Substitutions in a nanobody designed against FliW

The target was the flagellar assembly factor FliW from Bacillota.

Target sequence: MRMDTKYFGEVDIVSTSIIHFPTGVLGFQQETEFVLLDFPNPSIFQILQSTKSKETAFIVINPYHMYPDYTFKLDESTVQALQLIDESDIMVLSIVTLKEPFKDSTMNLQAPIIINASKLSGKQFVINTNEYMTRAPITISDPLMAKGE

Starting nanobody (numbered sequentially, not by an antibody scheme): QVQLQESGGGLVQAGGSLRLSCAASGRTLQIQMMGWYRQAPGKEREFVATISRRGSTEYADSVKGRFTISRDNAKNTVYLQMNSLKPEDTAVYYCAATKSILIRIVGYPSIAMDYWGQGTQVTVSS

Predicted structure:
Amino acid sequence: MRMDTKYFGEVDIVSTSIIHFPTGVLGFQQETEFVLLDFPNPSIFQILQSTKSKETAFIVINPYHMYPDYTFKLDESTVQALQLIDESDIMVLSIVTLKEPFKDSTMNLQAPIIINASKLSGKQFVINTNEYMTRAPITISDPLMAKGE
Amino acid sequence: QVQLQESGGGLVQAGGSLRLSCAASGRTLQIQMMGWYRQAPGKEREFVATISRRGSTEYADSVKGRFTISRDNAKNTVYLQMNSLKPEDTAVYYCAATKSILIRIVGYPSIAMDYWGQGTQVTVSS
């Protein structure tokens, strides 16, 4: 299928790639269908794009590129809602807020996006501790990852 | 919501074997992880072994190769086969469980578990 996107114009999407978010994303609870788009050039960032609204899209990153010790407990209700069996089902993404200059950009570690990649279901999960920031720095300490723009 | 009951403890000579069982009852659907912890008098509770719902296992270094954890999901029961027992294995053994998934939590600390049994004594004589 073809759809309009915020950052890449019109793209072709396979309907079996649509990820269902039954409770949406914080501030966009009515948006229940997303696709994960790669940048044309290799990048550590991706776009989580609504299939219903061109203007609803989030820049996302794998938080383990920056925070290898990032740990949390995923509660029973989220495990059930996403039909998770164990950790191997799980993709973790953080929503990025880009700033100018880029060094001021942040990522939300308090409320990660959790995706069951095999069931194509997702949820934004709020970690119930004060351990992690909503505006965490994006620190690129691995020289190999610094090439991803 | 979940009750855990250990059994199979007792007195055994060094070099011997014991098999611990832990039966879960109550609201046992979706138990994700079960495991064993132990506490000797005057010491902190320490991790022994865990098993996931899919059967992935983890062991403390001190028991690796001697202890085997297994799980029967239909009976909601976890077992610990303890072979080549040493006096240092003397402790109260606790069964534990959680319905959560632990994202990148290493060492399986006892605080990560939600449900605990009352414990069963294992005593290994020299």

All structures and effects on binding described here came from computation, and none was measured.

The Q30→S substitution in CDR1 was expected to enhance affinity. Q30 had rested against target Q80, whereas the serine formed a hydrogen bond with target E76. A short hydroxyl side chain may have suited this acidic helix better than the longer amide. This mutant became the template, the best design so far and the basis for further substitutions and comparisons.

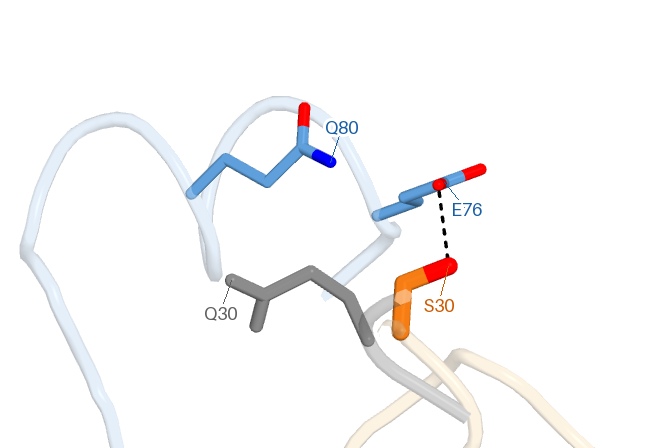
Q30→S near target E76 and Q80, with the old side chain in gray, the new one in orange and target residues in blue. The close-ups each come from a single predicted structure, whose polar contacts are dashed; the text follows the consensus of the predictions, so the two can differ.

In CDR3, I101→V was expected to reduce affinity greatly. I101 had formed a main-chain hydrogen bond with target L74 and nestled among target V79, L84, D86, E87 and I90. The mutant could not be placed reliably on FliW. Valine is one methylene smaller and probably underfilled this largely hydrophobic pocket, so I101 was retained.

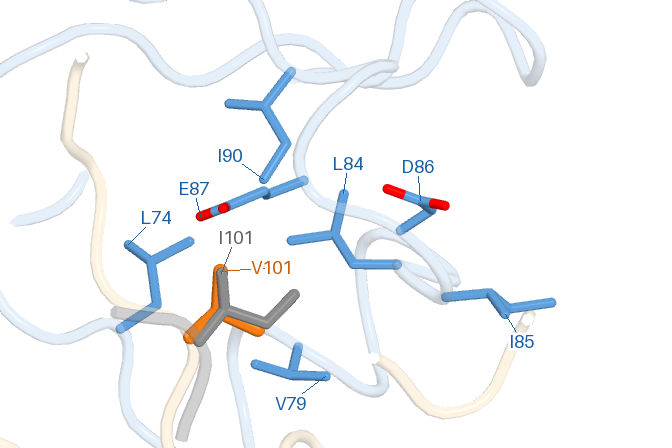
I101→V among target L74, V79, L84 and I90.

A large reduction in affinity was expected from R104→F, also in CDR3. The arginine had lain against target Y64, with a backbone hydrogen bond to target T71. No dependable complex emerged with phenylalanine, which suggested that a rigid ring was a poor replacement for the long, flexible cation. The template was unchanged.

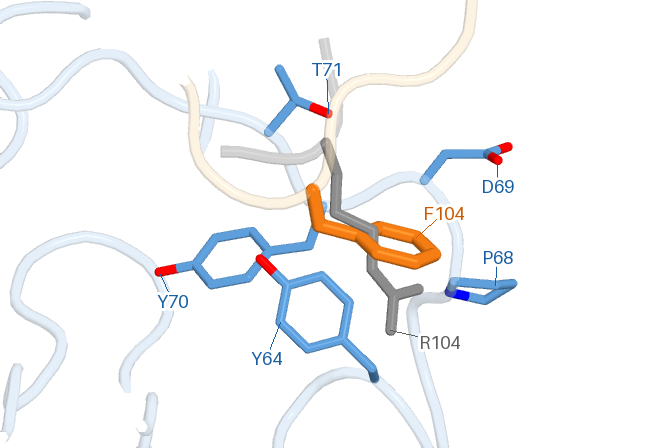
R104→F beside target Y64, P68, Y70 and T71.

The adjacent I105→L substitution was expected to leave affinity about the same. A backbone hydrogen bond to target T71 gave way to a glancing contact, while binder R54 gained a salt bridge to target D89. These changes may have offset each other, or the branching at position 105 may have mattered little. I105 was kept.

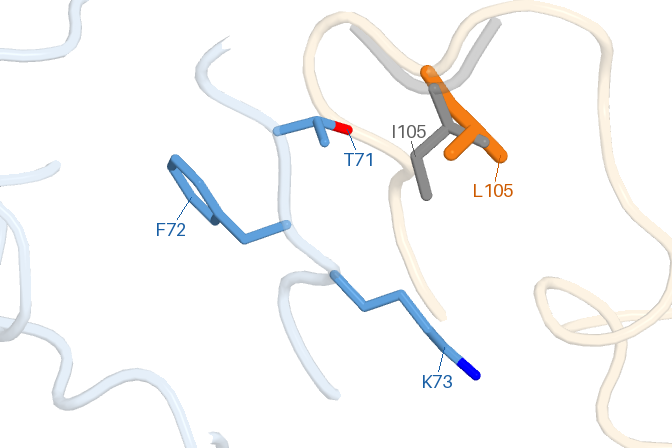
I105→L near target T71, F72 and K73.

The I101→M mutant was expected to have reduced affinity and was set aside. Methionine preserved the main-chain bond to target L74 and the packing against V79, L84, D86 and I90, but lost target E87. Binder I103 also lost contact with target I90. The pocket apparently accepted an unbranched hydrophobic chain but fitted the shape of isoleucine better.

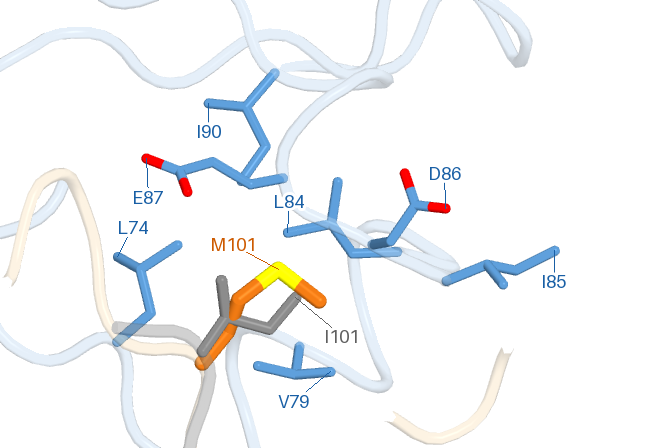
I101→M among target L74, V79, L84, E87 and I90.

In CDR1, M33→R was expected to enhance affinity. The methionine had made no lasting contact with FliW, but arginine reached target E87 and formed a salt bridge. Binder R54 also gained a hydrogen bond to target S88. Pairing a previously idle position with a carboxylate plausibly accounted for the gain, and R33 entered the template.

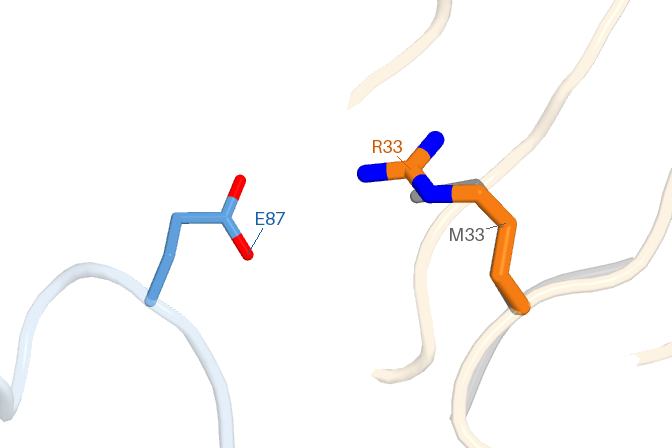
M33→R beside target E87.

I101→R was expected to reduce affinity sharply and was not adopted. The isoleucine had been enclosed by residues including target V79, L84 and I90, and the arginine mutant had no trustworthy bound arrangement. Despite the acidic residues nearby, the pocket was probably too confined and nonpolar for a long, charged side chain.

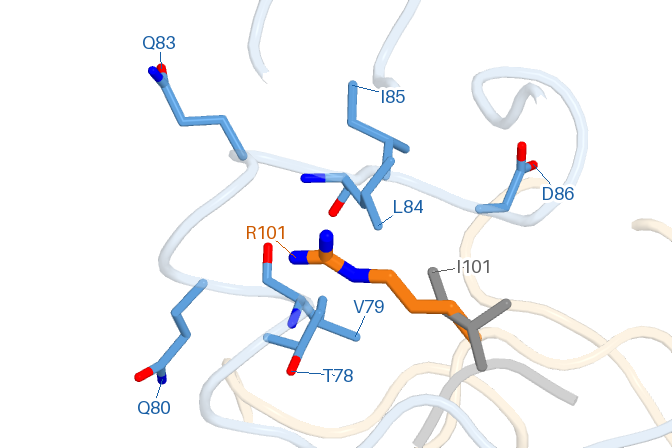
I101→R, overlaid on the template's pose, near target V79, Q80, L84 and D86.

For L29→S in CDR1, no appreciable change in affinity was expected. Neither leucine nor serine engaged the target consistently, so removing the hydrophobic side chain appeared to cost nothing at the interface. The template kept L29.

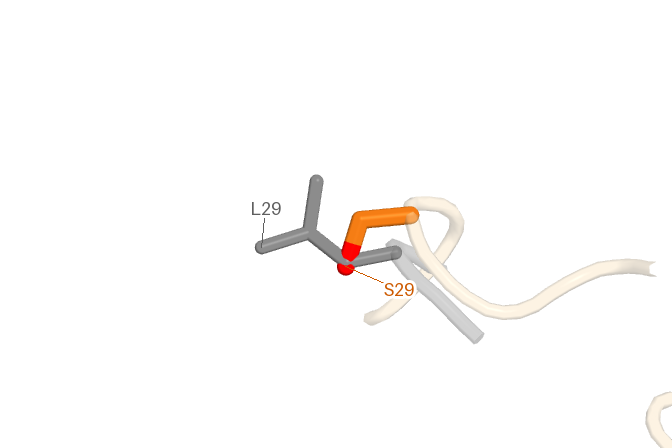
L29→S, with no target residue close enough to be drawn.

The CDR3 substitution A112→K was expected to reduce affinity greatly. A112 had made a backbone hydrogen bond with target K73, and the mutant's position on FliW was left uncertain. Lysine would add bulk and positive charge beside that target lysine, making crowding or repulsion a reasonable explanation. Alanine was retained.

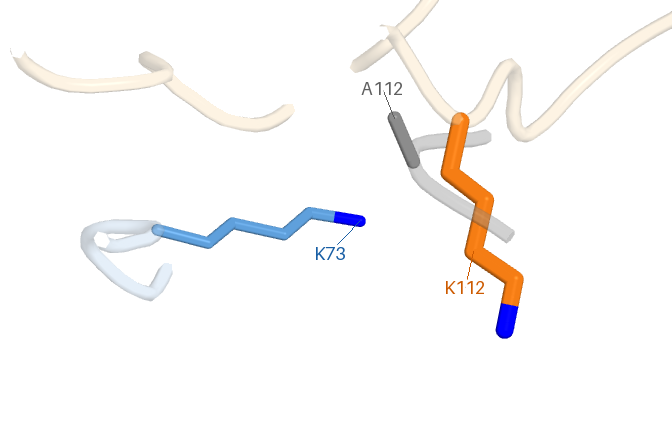
A112→K beside target K73.

With R104→E, affinity was expected to fall steeply. Arginine had contacted target Y64 and T71, whereas glutamate yielded no credible complex. The shorter side chain may have failed to cover the tyrosine, and its negative charge may have been unwelcome at a generally acidic site. R104 stayed in the template.

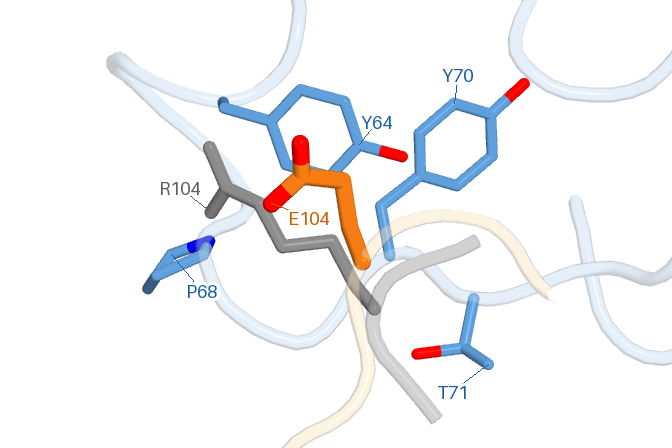
R104→E near target Y64, P68, Y70 and T71.

In CDR2, R54→N was expected to reduce affinity. R54 had lain across target I85 and D86, formed salt bridges with D86 and D89, and hydrogen-bonded to S88. Asparagine offered only a hydrogen bond to target D86. This acidic patch seemed to call for both the reach and the charge of arginine, which was kept.

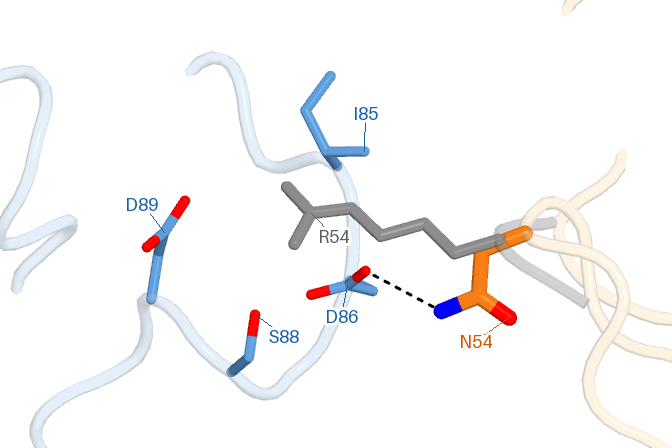
R54→N facing target I85, D86, S88 and D89.

A mutant combining R33→L in CDR1 with D114→S in CDR3 was expected to have greatly reduced affinity. In the template, R33 had formed a salt bridge with target E87, and D114 with target K73. With both charges removed, no binding geometry could be assigned with confidence. Loss of charge pairing was the likely cause, although the share of each substitution could not be separated. Neither was carried forward.

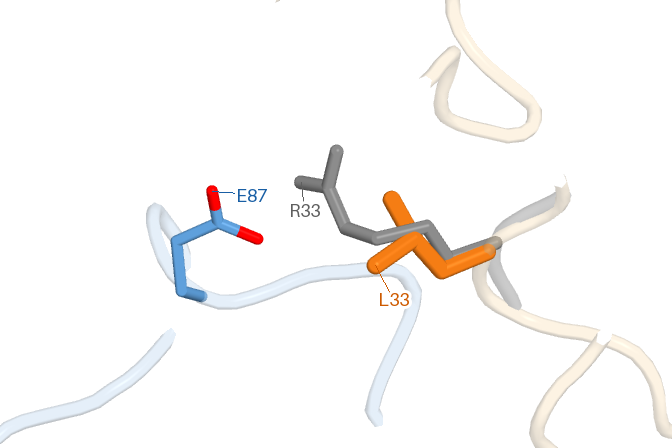
R33→L, overlaid on the template's pose, beside target E87.

Together, R104→F and I105→V in CDR3 were expected to reduce affinity, and the pair was dropped. F104 leaned on target T71 instead of Y64, V105 made no persistent contact, and neither position kept its backbone hydrogen bond to T71. Binder S30 lost its bond to target E76, while binder S52 and R53 gained contacts with target D86 and I85, respectively. Those gains apparently did not make up for the losses. The penalty was milder than for R104→F alone, but the template had since acquired R33, so the difference could not be credited to valine.

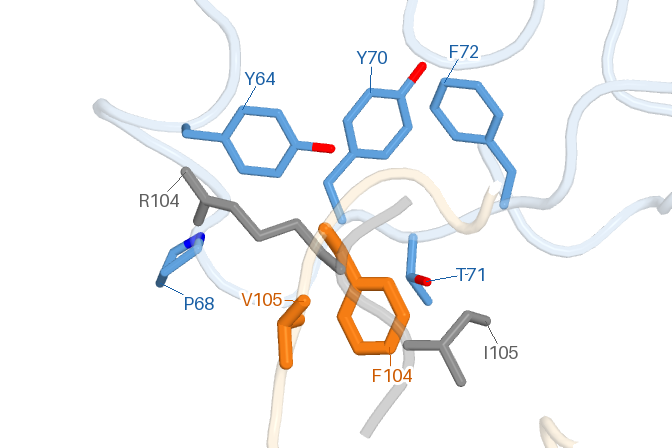
R104→F and I105→V near target Y64, T71 and F72.

K99→T in CDR3 was expected to leave affinity essentially unaltered. Threonine stayed in contact with target E76, replacing the lysine's salt bridge with a hydrogen bond, and binder R27 formed a salt bridge to the same glutamate. That exchange of partners may have compensated for the lost charge. The template retained K99.

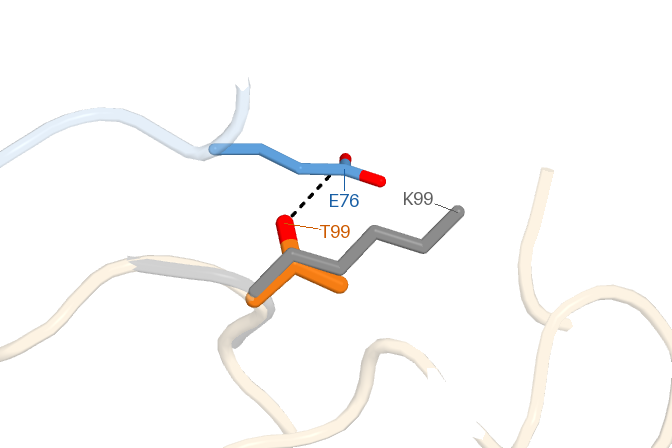
K99→T beside target E76.

I103→P in CDR3 was expected to reduce affinity severely. I103 had paired its main chain with target F72, made a backbone hydrogen bond to target T71, and packed against target F72, L74 and I90. The mutant gave no reliable complex, probably because proline lacks an amide hydrogen and disrupts strand pairing. I103 was retained.

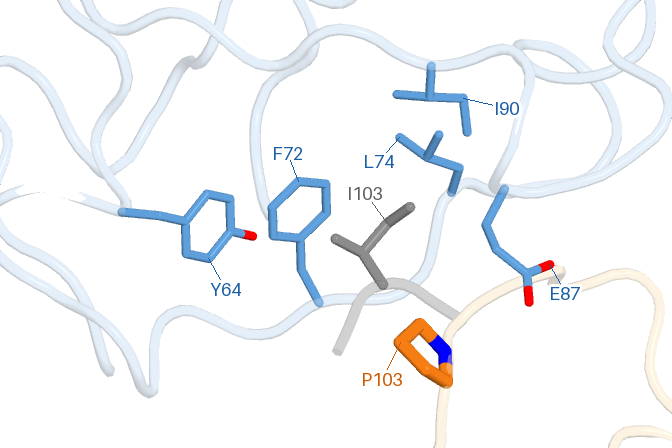
I103→P, overlaid on the template's pose, near target F72, L74 and I90.

The combination of S52→A in CDR2 and I111→D in CDR3 was expected to enhance affinity. S52 had lacked a stable contact, whereas alanine settled against target D86. Position 111 only grazed target K73 before and after, although aspartate may have added some longer-range attraction. Elsewhere, binder R27 gained a salt bridge to target E76, binder R53 met target I85, and binder R54 added a backbone hydrogen bond to target D86. The hydrogen bonds from binder S30 to target E76 and from binder A112 to target K73 disappeared. A closer fit of CDR2 could explain the gain, but neither substitution was tested alone. Both joined the template.

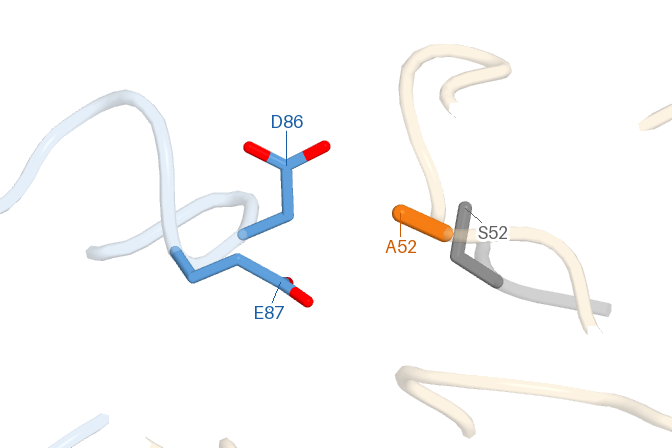
S52→A beside target D86 and E87.

With L29→F in CDR1, enhanced affinity was expected. Leucine had made no sustained contact, phenylalanine merely brushed target Q80, and binder R54 lost its hydrogen bond to target S88. These contacts did not explain the improvement. F29 was incorporated into the template.

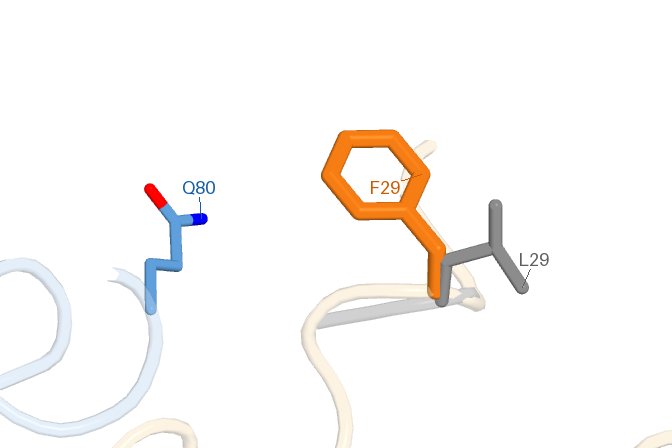
L29→F near target Q80.

R53→I in CDR2 was expected to reduce affinity greatly and was not kept. Both side chains rested on target I85, and binder R54 regained its hydrogen bond to target S88, so the contacts left the loss unexplained. Removing a positive charge near target D86 may have contributed.

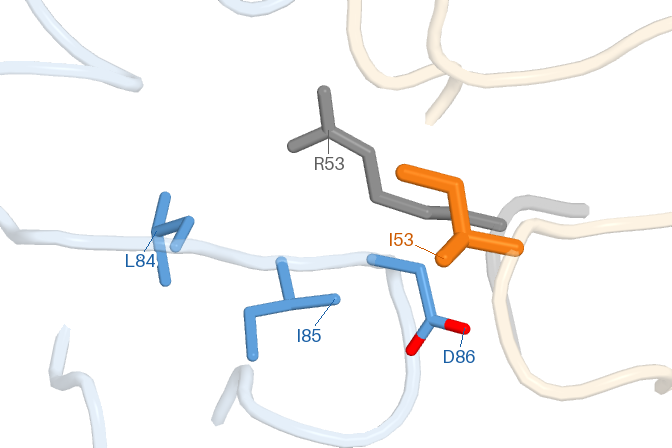
R53→I beside target L84, I85 and D86.

The best design carried L29→F, Q30→S, M33→R, S52→A and I111→D, and was expected to have much higher affinity than the starting nanobody.

Final sequence: QVQLQESGGGLVQAGGSLRLSCAASGRTFSIQRMGWYRQAPGKEREFVATIARRGSTEYADSVKGRFTISRDNAKNTVYLQMNSLKPEDTAVYYCAATKSILIRIVGYPSDAMDYWGQGTQVTVSS

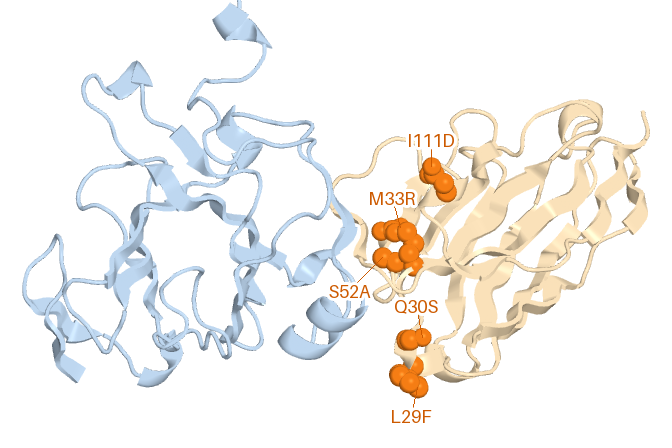
The final complex, with FliW in pale blue, the nanobody in pale orange and the side chains that differ from the start as orange spheres.

Overall, the predictions favored a CDR3 that paired its backbone with the target strand at F72 and L74, supported by isoleucines at binder positions 101 and 103 and by binder R104 against target Y64. Around this core they favored arginines facing acidic residues, with binder R27 at target E76, binder R33 at target E87 and binder R54 at target D86 and D89. They also preferred binder R53 and F29, and the best design had small residues at positions 30, 52 and 112. They disfavored reshaping or charging binder position 101, proline at 103, phenylalanine or glutamate at 104, lysine at 112, and removal of either CDR2 arginine.